Interviewer: The site on RsfS, the bacterial ribosomal silencing factor, mixes oily side chains with charged ones. How does a nanobody cover the first kind without stranding the second away from water?

The target sequence is: MVDSELLVTRAIQIAHDKKAENVKVLDVSERIQIADYFVICTVQNRRQAQAICSEIDYEMKHSKVPKARIEGFDSGWWILLDYDIVVIHVFHEEARDYYDLESLWADATDITERFASALDAPAAKSDDEANRD

The starting nanobody is: QVQLVESGGGLVQAGASLRLSCAASGSISDSPGGIMGWYRQAPGKQRELVAAIILGYGLTNYADSVKGRFTISRDRAKNMVYLQMNSLKPEDTAVYYCNFVNPKEDGPRESWGQGTQVTVSS

Predicted starting complex, target first:
């Protein structure tokens, strides 16, 4: 019983706290039978992408969310975390530009404003992650 | 490795339609973040994007020059991606290439087909 809006909220807060840019939430439920939301963000380098992915994975484990299918982690070019009802995309800035990826979601409904309060606040309880290897 | 084979090219008159097909082999069908694209290259020009689709989610993008005339689609059961090209114009004449962008670390980031010729006569 995964609350998709809570999952999105946690993911975008983590992305924002780790300085991701162009964070967006798309409603894809009318276009894709198995997913409600895409979360999309842009990063400047591989380490930033991997850090966001690892923190999201950690937070969802603590929230008893089943583990995502994760693709692209090692390269950091485009990391996908597939939690079934929510799919999170972490794009390197160059990947976004190379494939004109801004256009890929232009037809989906942008619902980022529904989550605006999460973008204004830092992620809570991040001190434990600082001590982890 | 993903292998890509294009088909469906040919010579047609302006205003006609063609459907290009791209058959993919390998693990592409279990890569929901993978992107299939159609690119084209006319003589003396750089290769340009025509259309792209995210395989697992069906989100699409088109070059402005083909919007409303071309449609990219997929057949999940057959592991095929199509480009339906309607209202063809002489400026659509090019070699059309299928491309796959792999989101995983288990092979090349990009794979390309060998191309199929489309020629549109006036």
């Amino acid at each position: 019983m995964v609350d998709s809006e809570l999952l999105v909220t946690r993911a975008i807060q983590i992305a924002h706290d780790k300085k991701a840019e162009n964070v967006k939430v798309l409603d894809v439920s009318e276009r894709i039978q198995i997913a409600d939301y895409f979360v999309i963000c842009t990063v400047q380098n591989r380490r930033q992408a991997q850090a966001i992915c690892s923190e999201i994975d950690y937070e969802m484990k603590h929230s008893k969310v089943p583990k995502a299918r994760i693709e692209g982690f090692d390269s950091g070019w485009w990391i996908l975390l597939d939690y079934d009802i929510v799919v999170i995309h972490v794009f390197h800035e160059e990947a976004r530009d190379y494939y004109d990826l801004e256009s890929l979601w232009a037809d989906a409904t942008d619902i980022t404003e529904r989550f605006a309060s999460a973008l204004d606040a830092p992620a809570a309880k991040s001190d434990d992650e600082a001590n982890r290897d | 490795q993903v292998q890509l084979v294009e088909s469906g090219g040919g010579l047609v008159q302006a205003g006609a339609s063609l459907r290009l097909s791209c058959a993919a082999s390998g693990s592409i069908s279990d890569s929901p973040g993978g992107i299939m694209g159609w690119y084209r290259q006319a003589p003396g020009k750089q290769r340009e994007l025509v259309a792209a689709i995210i395989l697992g989610y069906g989100l699409t993008n088109y070059a402005d020059s083909v919007k409303g005339r071309f449609t990219i689609s997929r057949d999940r059961a057959k592991n095929m991606v199509y480009l339906q090209m309607n209202s063809l114009k002489p400026e659509d004449t090019a070699v059309y290439y299928c491309n796959f962008v792999n989101p995983k670390e288990d092979g090349p980031r990009e794979s390309w087909g060998q191309g199929t010729q489309v020629t549109v006569s006036s």

Designer: That depends on which side chains its loops present, and where. Every structure and outcome here is computed by comparing predicted interfaces, and none is measured. Numbering runs sequentially along each chain, with no antibody scheme. The starting design is our first lead, and it has no reliable pose on the target.

Interviewer: Could the binder swaps L59P in CDR2 and P103F in CDR3 give a tighter hold?

Designer: No, the predicted hold is looser. One loop gains a rigid proline and the other loses one, but neither design docks convincingly, so contacts cannot explain it.

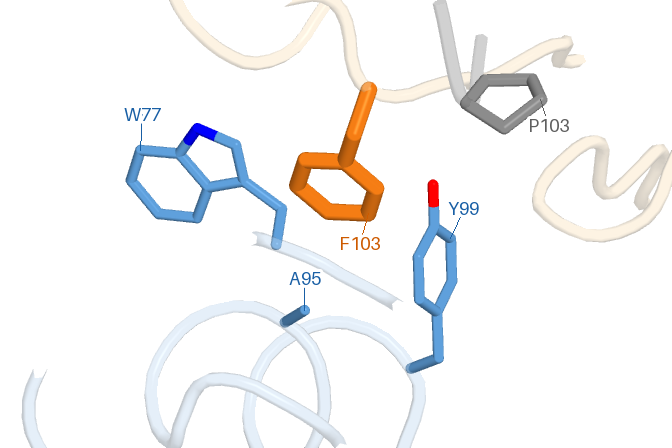
P103F near target W77 and Y99, with the old binder overlaid on the new pose, the old side chain gray, the new orange and target residues blue. These views use one predicted model apiece and draw its polar contacts as dashes; the text follows the consensus of the predictions, so the two can differ.

Interviewer: Were the binder to carry L59D and, in CDR3, V101L, how would it fare?

Designer: Likely worse than the current lead. Aspartate puts a charge where an oily side chain was, and leucine adds bulk, but no trustworthy pose shows which matters.

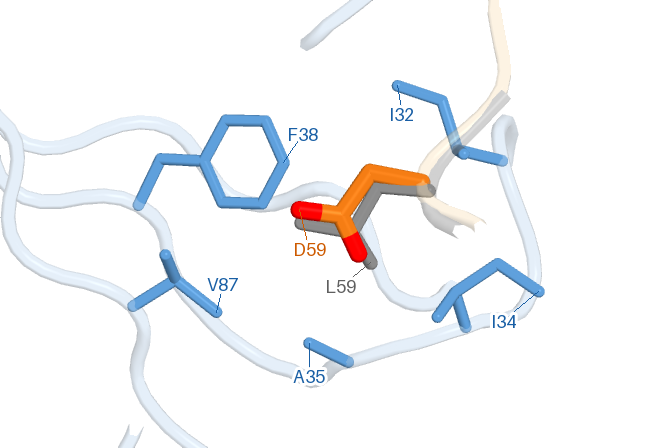
L59D near target I32, I34 and F38, with the old binder overlaid on the new pose.

Interviewer: Is the variant with I54K and Y57F, both in CDR2, better, worse or the same?

Designer: Worse, in the prediction. The loop gains a positive charge and loses a hydroxyl, and its placement remains uncertain.

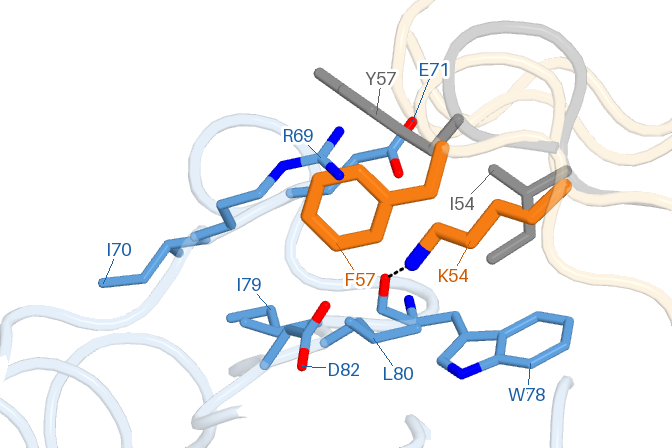
I54K and Y57F near target E71, W78 and D82, with the old binder overlaid on the new pose.

Interviewer: Do V101Y and K104D in CDR3 improve or worsen binding?

Designer: They are predicted to worsen it. This trial adds a large ring and reverses a charge, again without a dependable pose to interpret.

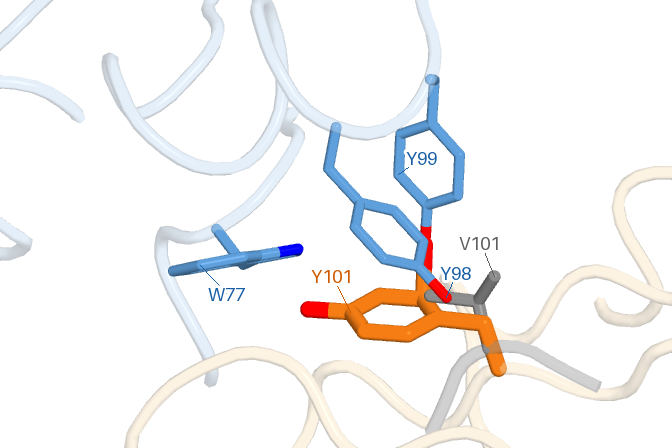
V101Y near target W77, Y98 and Y99, with the old binder overlaid on the new pose.

Interviewer: Does a variant with A52M in CDR2 and K104Y gain or lose affinity?

Designer: Neither; computed affinity is about conserved. Both swaps offer more nonpolar surface, yet the binder still finds no definite position.

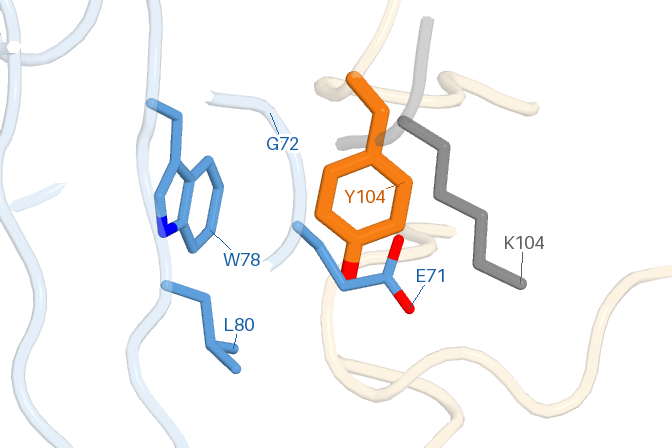
K104Y near target E71, G72 and W78.

Interviewer: Say whether G33L in CDR1, together with P103N, raises binding.

Designer: It doesn't; predicted binding is flat. The pair restricts a flexible glycine position and frees a proline position, without settling the pose. The starting design remains the lead.

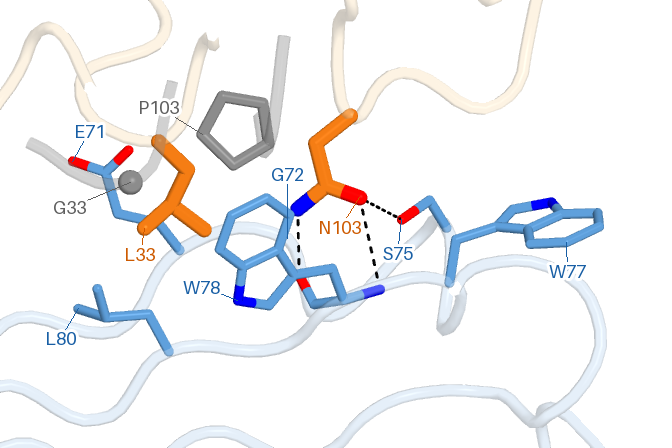
G33L and P103N near target E71, S75 and W78.

Interviewer: Could P32L and I35V in CDR1 tighten the hold?

Designer: Yes, the predicted hold is tighter, and a credible pose appears. Binder L32 lies against target R69, E71, L80 and D82, and its backbone hydrogen-bonds to E71. Binder V35 rests on target L104. Leucine can cover target L80 and the carbon stems of its charged neighbors, and unlike proline it has a backbone NH to donate. That may explain the gain, though the swaps arrive together. Both go into the current lead.

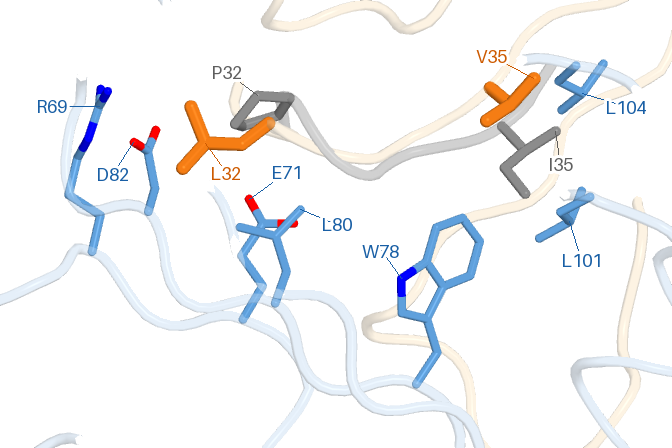
P32L and I35V near target R69, E71, L80 and L104.

Interviewer: How would that lead fare with L32A and, in CDR2, G58K?

Designer: Likely far worse, and the pose becomes unreliable. Alanine is probably too short to cover the patch around target L80 that leucine occupies. Binder G58 has no consistent target contact, but replacing a glycine could distort its loop, so either swap may be responsible.

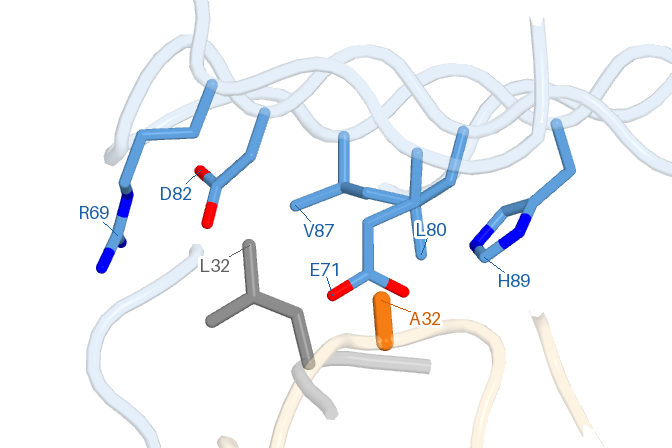
L32A near target R69, E71, L80 and D82, with the variant overlaid on the earlier design's pose.

Interviewer: Is a variant with G33N and, in CDR3, P108I better, worse or the same?

Designer: Worse, as modelled. Binder G33 makes a backbone hydrogen bond to target E71. Asparagine gives that up, instead leaning on target W78 and bonding to its backbone. Binder P108 touches target W77 and Y98, whereas isoleucine keeps only Y98. The new contacts apparently fail to repay the lost ones.

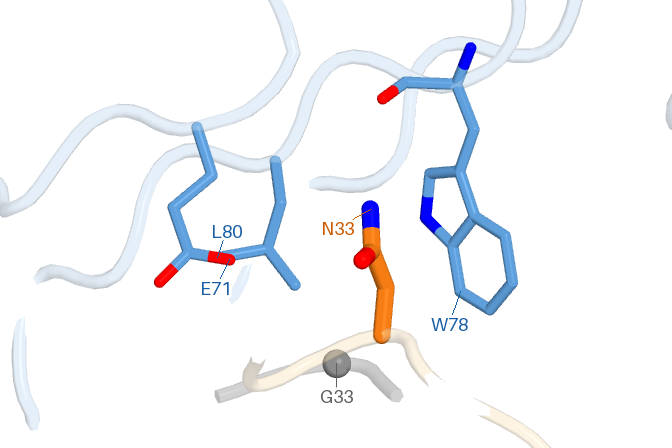
G33N near target E71, W78 and L80.

Interviewer: Does D30R in CDR1, paired with P103N, improve or worsen binding?

Designer: It improves predicted binding. Binder residue 30 only grazes target E71 either way, though going from negative to positive may suit that acid. Binder N103 keeps proline's contact with target W78 and adds a hydrogen bond to E71. Elsewhere, binder N61, E105 and R109 settle against target S103, S75 and W77, respectively. P103N was part of a neutral pair earlier, so any benefit may depend on its surroundings. Both swaps join the current lead.

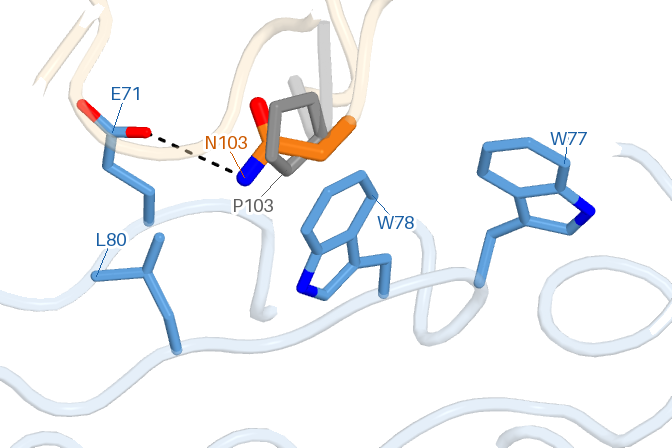
P103N near target E71, W77 and W78.

Interviewer: With S31R and V35I in CDR1, does the binder gain or lose affinity?

Designer: It gains computed affinity. Binder R31 merely brushes target E71, as serine did, and the restored I35 touches target W78 and L104, as valine did. The visible changes lie elsewhere: binder T60 makes a backbone hydrogen bond to target R31, and binder N103 trades its bond to E71 for a backbone bond to target S75. The binder may be seating a little differently. Both swaps carry forward, and valine at 35 is evidently not needed to keep the pose.

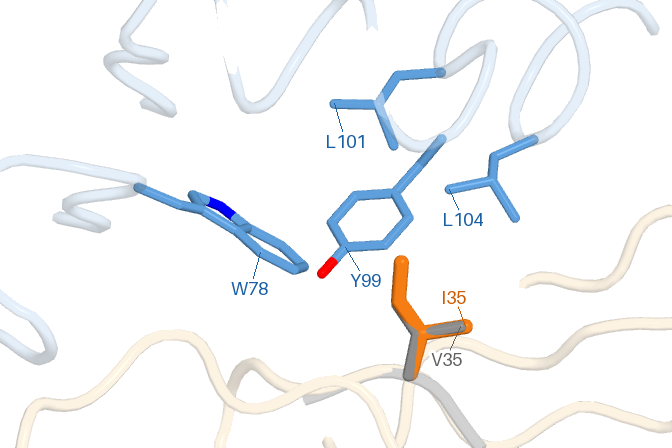
V35I near target W78, Y99 and L104.

Interviewer: Say whether I54Y in CDR2, with D106T in CDR3, raises binding.

Designer: It doesn't; it lowers predicted binding. Binder I54 rests on target W105. Tyrosine keeps that contact, reaches target F38 and W78, and hydrogen-bonds to H89. Binder T106 skims target S75, where aspartate had no lasting contact. Binder L32 picks up target D82, while binder E105 leaves target D74, losing both packing and a like-charge encounter. The added contacts don't explain the decline.

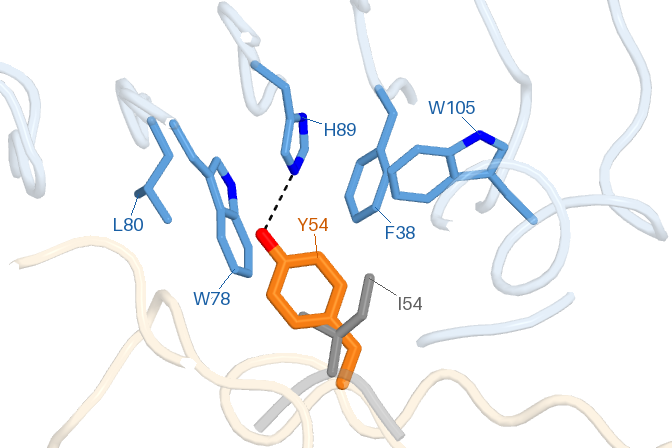
I54Y near target F38, W78, H89 and W105.

Interviewer: Could G56A in CDR2 and K104E give a tighter hold?

Designer: No, a looser one is expected. Binder residue 56 hardly meets target I34 in either form. Binder K104 sits at the fringe of target E71 and G72, and glutamate loses even that contact. Repulsion from E71 is plausible, and would fit the earlier decline with K104D, but neither acid is tested alone.

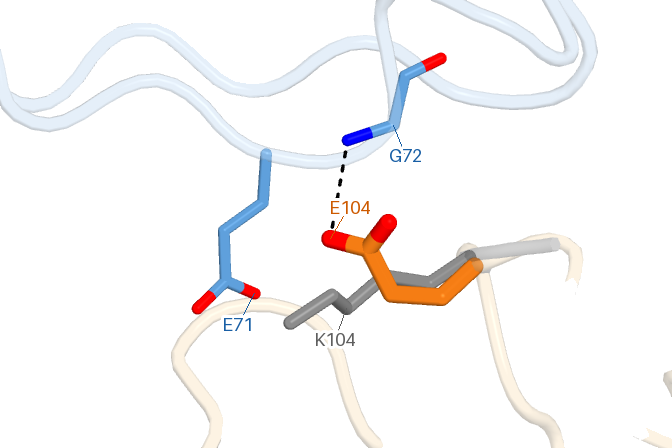
K104E near target E71 and G72.

Interviewer: How would the binder fare with I54Y alongside N102R in CDR3?

Designer: Likely far worse than the current lead. Tyrosine reaches target F38, W78 and H89 but now loses W105. Binder N102 lightly touches target W77, while arginine finds no stable partner. CDR3 seems to shift: binder N103 loses its bond to target S75, E105 leaves target D74, and R109 leaves target W77. In exchange, binder E105 bonds backbone to backbone with target S75, and binder P108 meets target Y99. Both trials containing I54Y decline, so the ring may be too bulky, though it is never isolated.

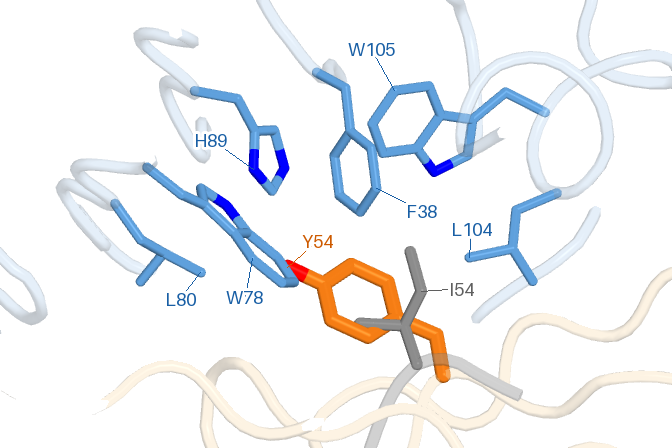
I54Y near target F38, W78, H89 and W105.

Interviewer: Is a variant with Y57V and, in CDR3, E110T better, worse or the same?

Designer: Far worse by prediction, with no reliable pose left. Binder Y57 nestles among target I32, I34, F38 and V87 and hydrogen-bonds to D82, which suits an oily ring with a polar tip. Valine has neither the reach nor the hydroxyl. Binder E110 lies against target Y98 and hydrogen-bonds to it, and threonine may be too short for that.

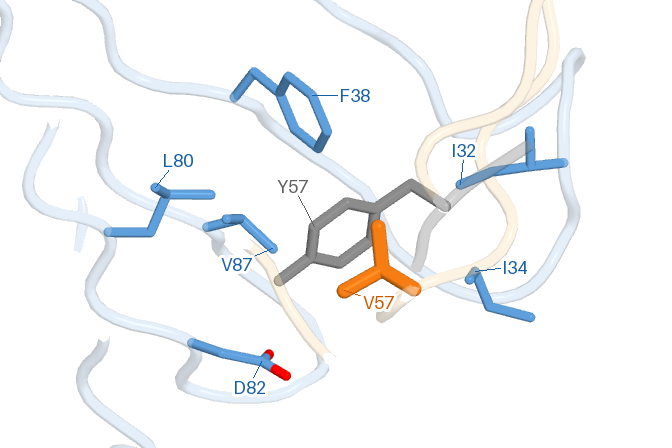
Y57V near target I32, I34, F38, D82 and V87.

Interviewer: Do Y57M and, in CDR3, R109N improve or worsen binding?

Designer: They worsen predicted binding greatly, and the docking again becomes uncertain. Methionine is long and oily but lacks tyrosine's flat ring and its hydroxyl for target D82. Asparagine also removes the long side chain that binder R109 lays on target W77. Both losses may contribute.

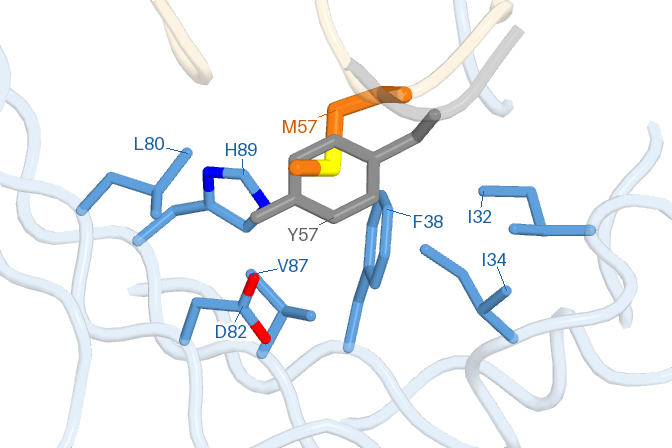
Y57M near target I32, F38, D82 and V87.

Interviewer: With G33D and G34P in CDR1, does the binder gain or lose affinity?

Designer: It loses a great deal of computed affinity, along with a dependable pose. Aspartate would bring a negative charge to where the backbone of binder G33 bonds to target E71. Binder G34 scarcely contacts target W78, but proline sharply restricts the backbone, so the loop may no longer take the same shape.

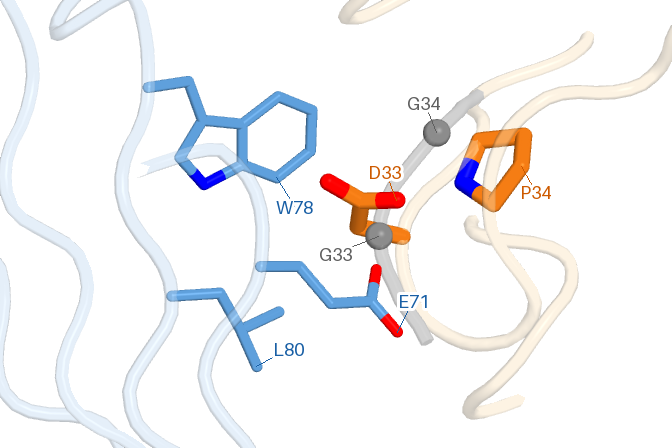
G33D and G34P near target E71, W78 and L80.

Interviewer: Which design comes out best overall?

Designer: The one carrying D30R, S31R, P32L and P103N, with binder position 35 back at isoleucine. It is predicted to bind far better than the start, though its modelled interface is only moderately confident.

Its sequence is: QVQLVESGGGLVQAGASLRLSCAASGSISRRLGGIMGWYRQAPGKQRELVAAIILGYGLTNYADSVKGRFTISRDRAKNMVYLQMNSLKPEDTAVYYCNFVNNKEDGPRESWGQGTQVTVSS

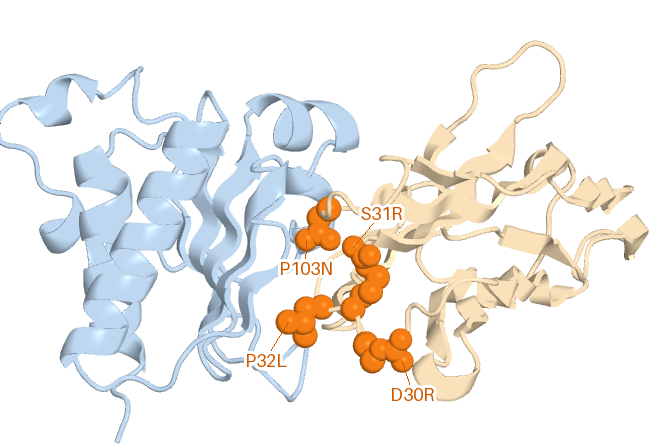
The final complex, with the target pale blue, the binder pale orange and side chains that differ from the start as orange spheres.

Interviewer: So what does this target want from a binder?

Designer: The predictions favor oily side chains backed by well-placed hydrogen bonds, although paired swaps make each preference an inference. In CDR1, that means leucine at 32 over target L80, glycine at 33 for backbone bonding to target E71, and a branched aliphatic residue at 35 against target W78 and L104. The arginines at binder 30 and 31 accompany gains despite little direct contact.

In CDR2, they favor tyrosine at 57, filling the oily patch around target F38 and bonding to D82. Binder I54 and L59 cover target W105, while binder T60 and N61 bond to target R31 and S103.

In CDR3, they favor V101 and R109 against target W77, a small polar residue such as N103 bonding to the target at S75 and W78, and E110 paired with target Y98.

They argue against shrinking binder 32 or 57, enlarging 54, replacing the glycines at 33 and 34, and placing acids near target E71.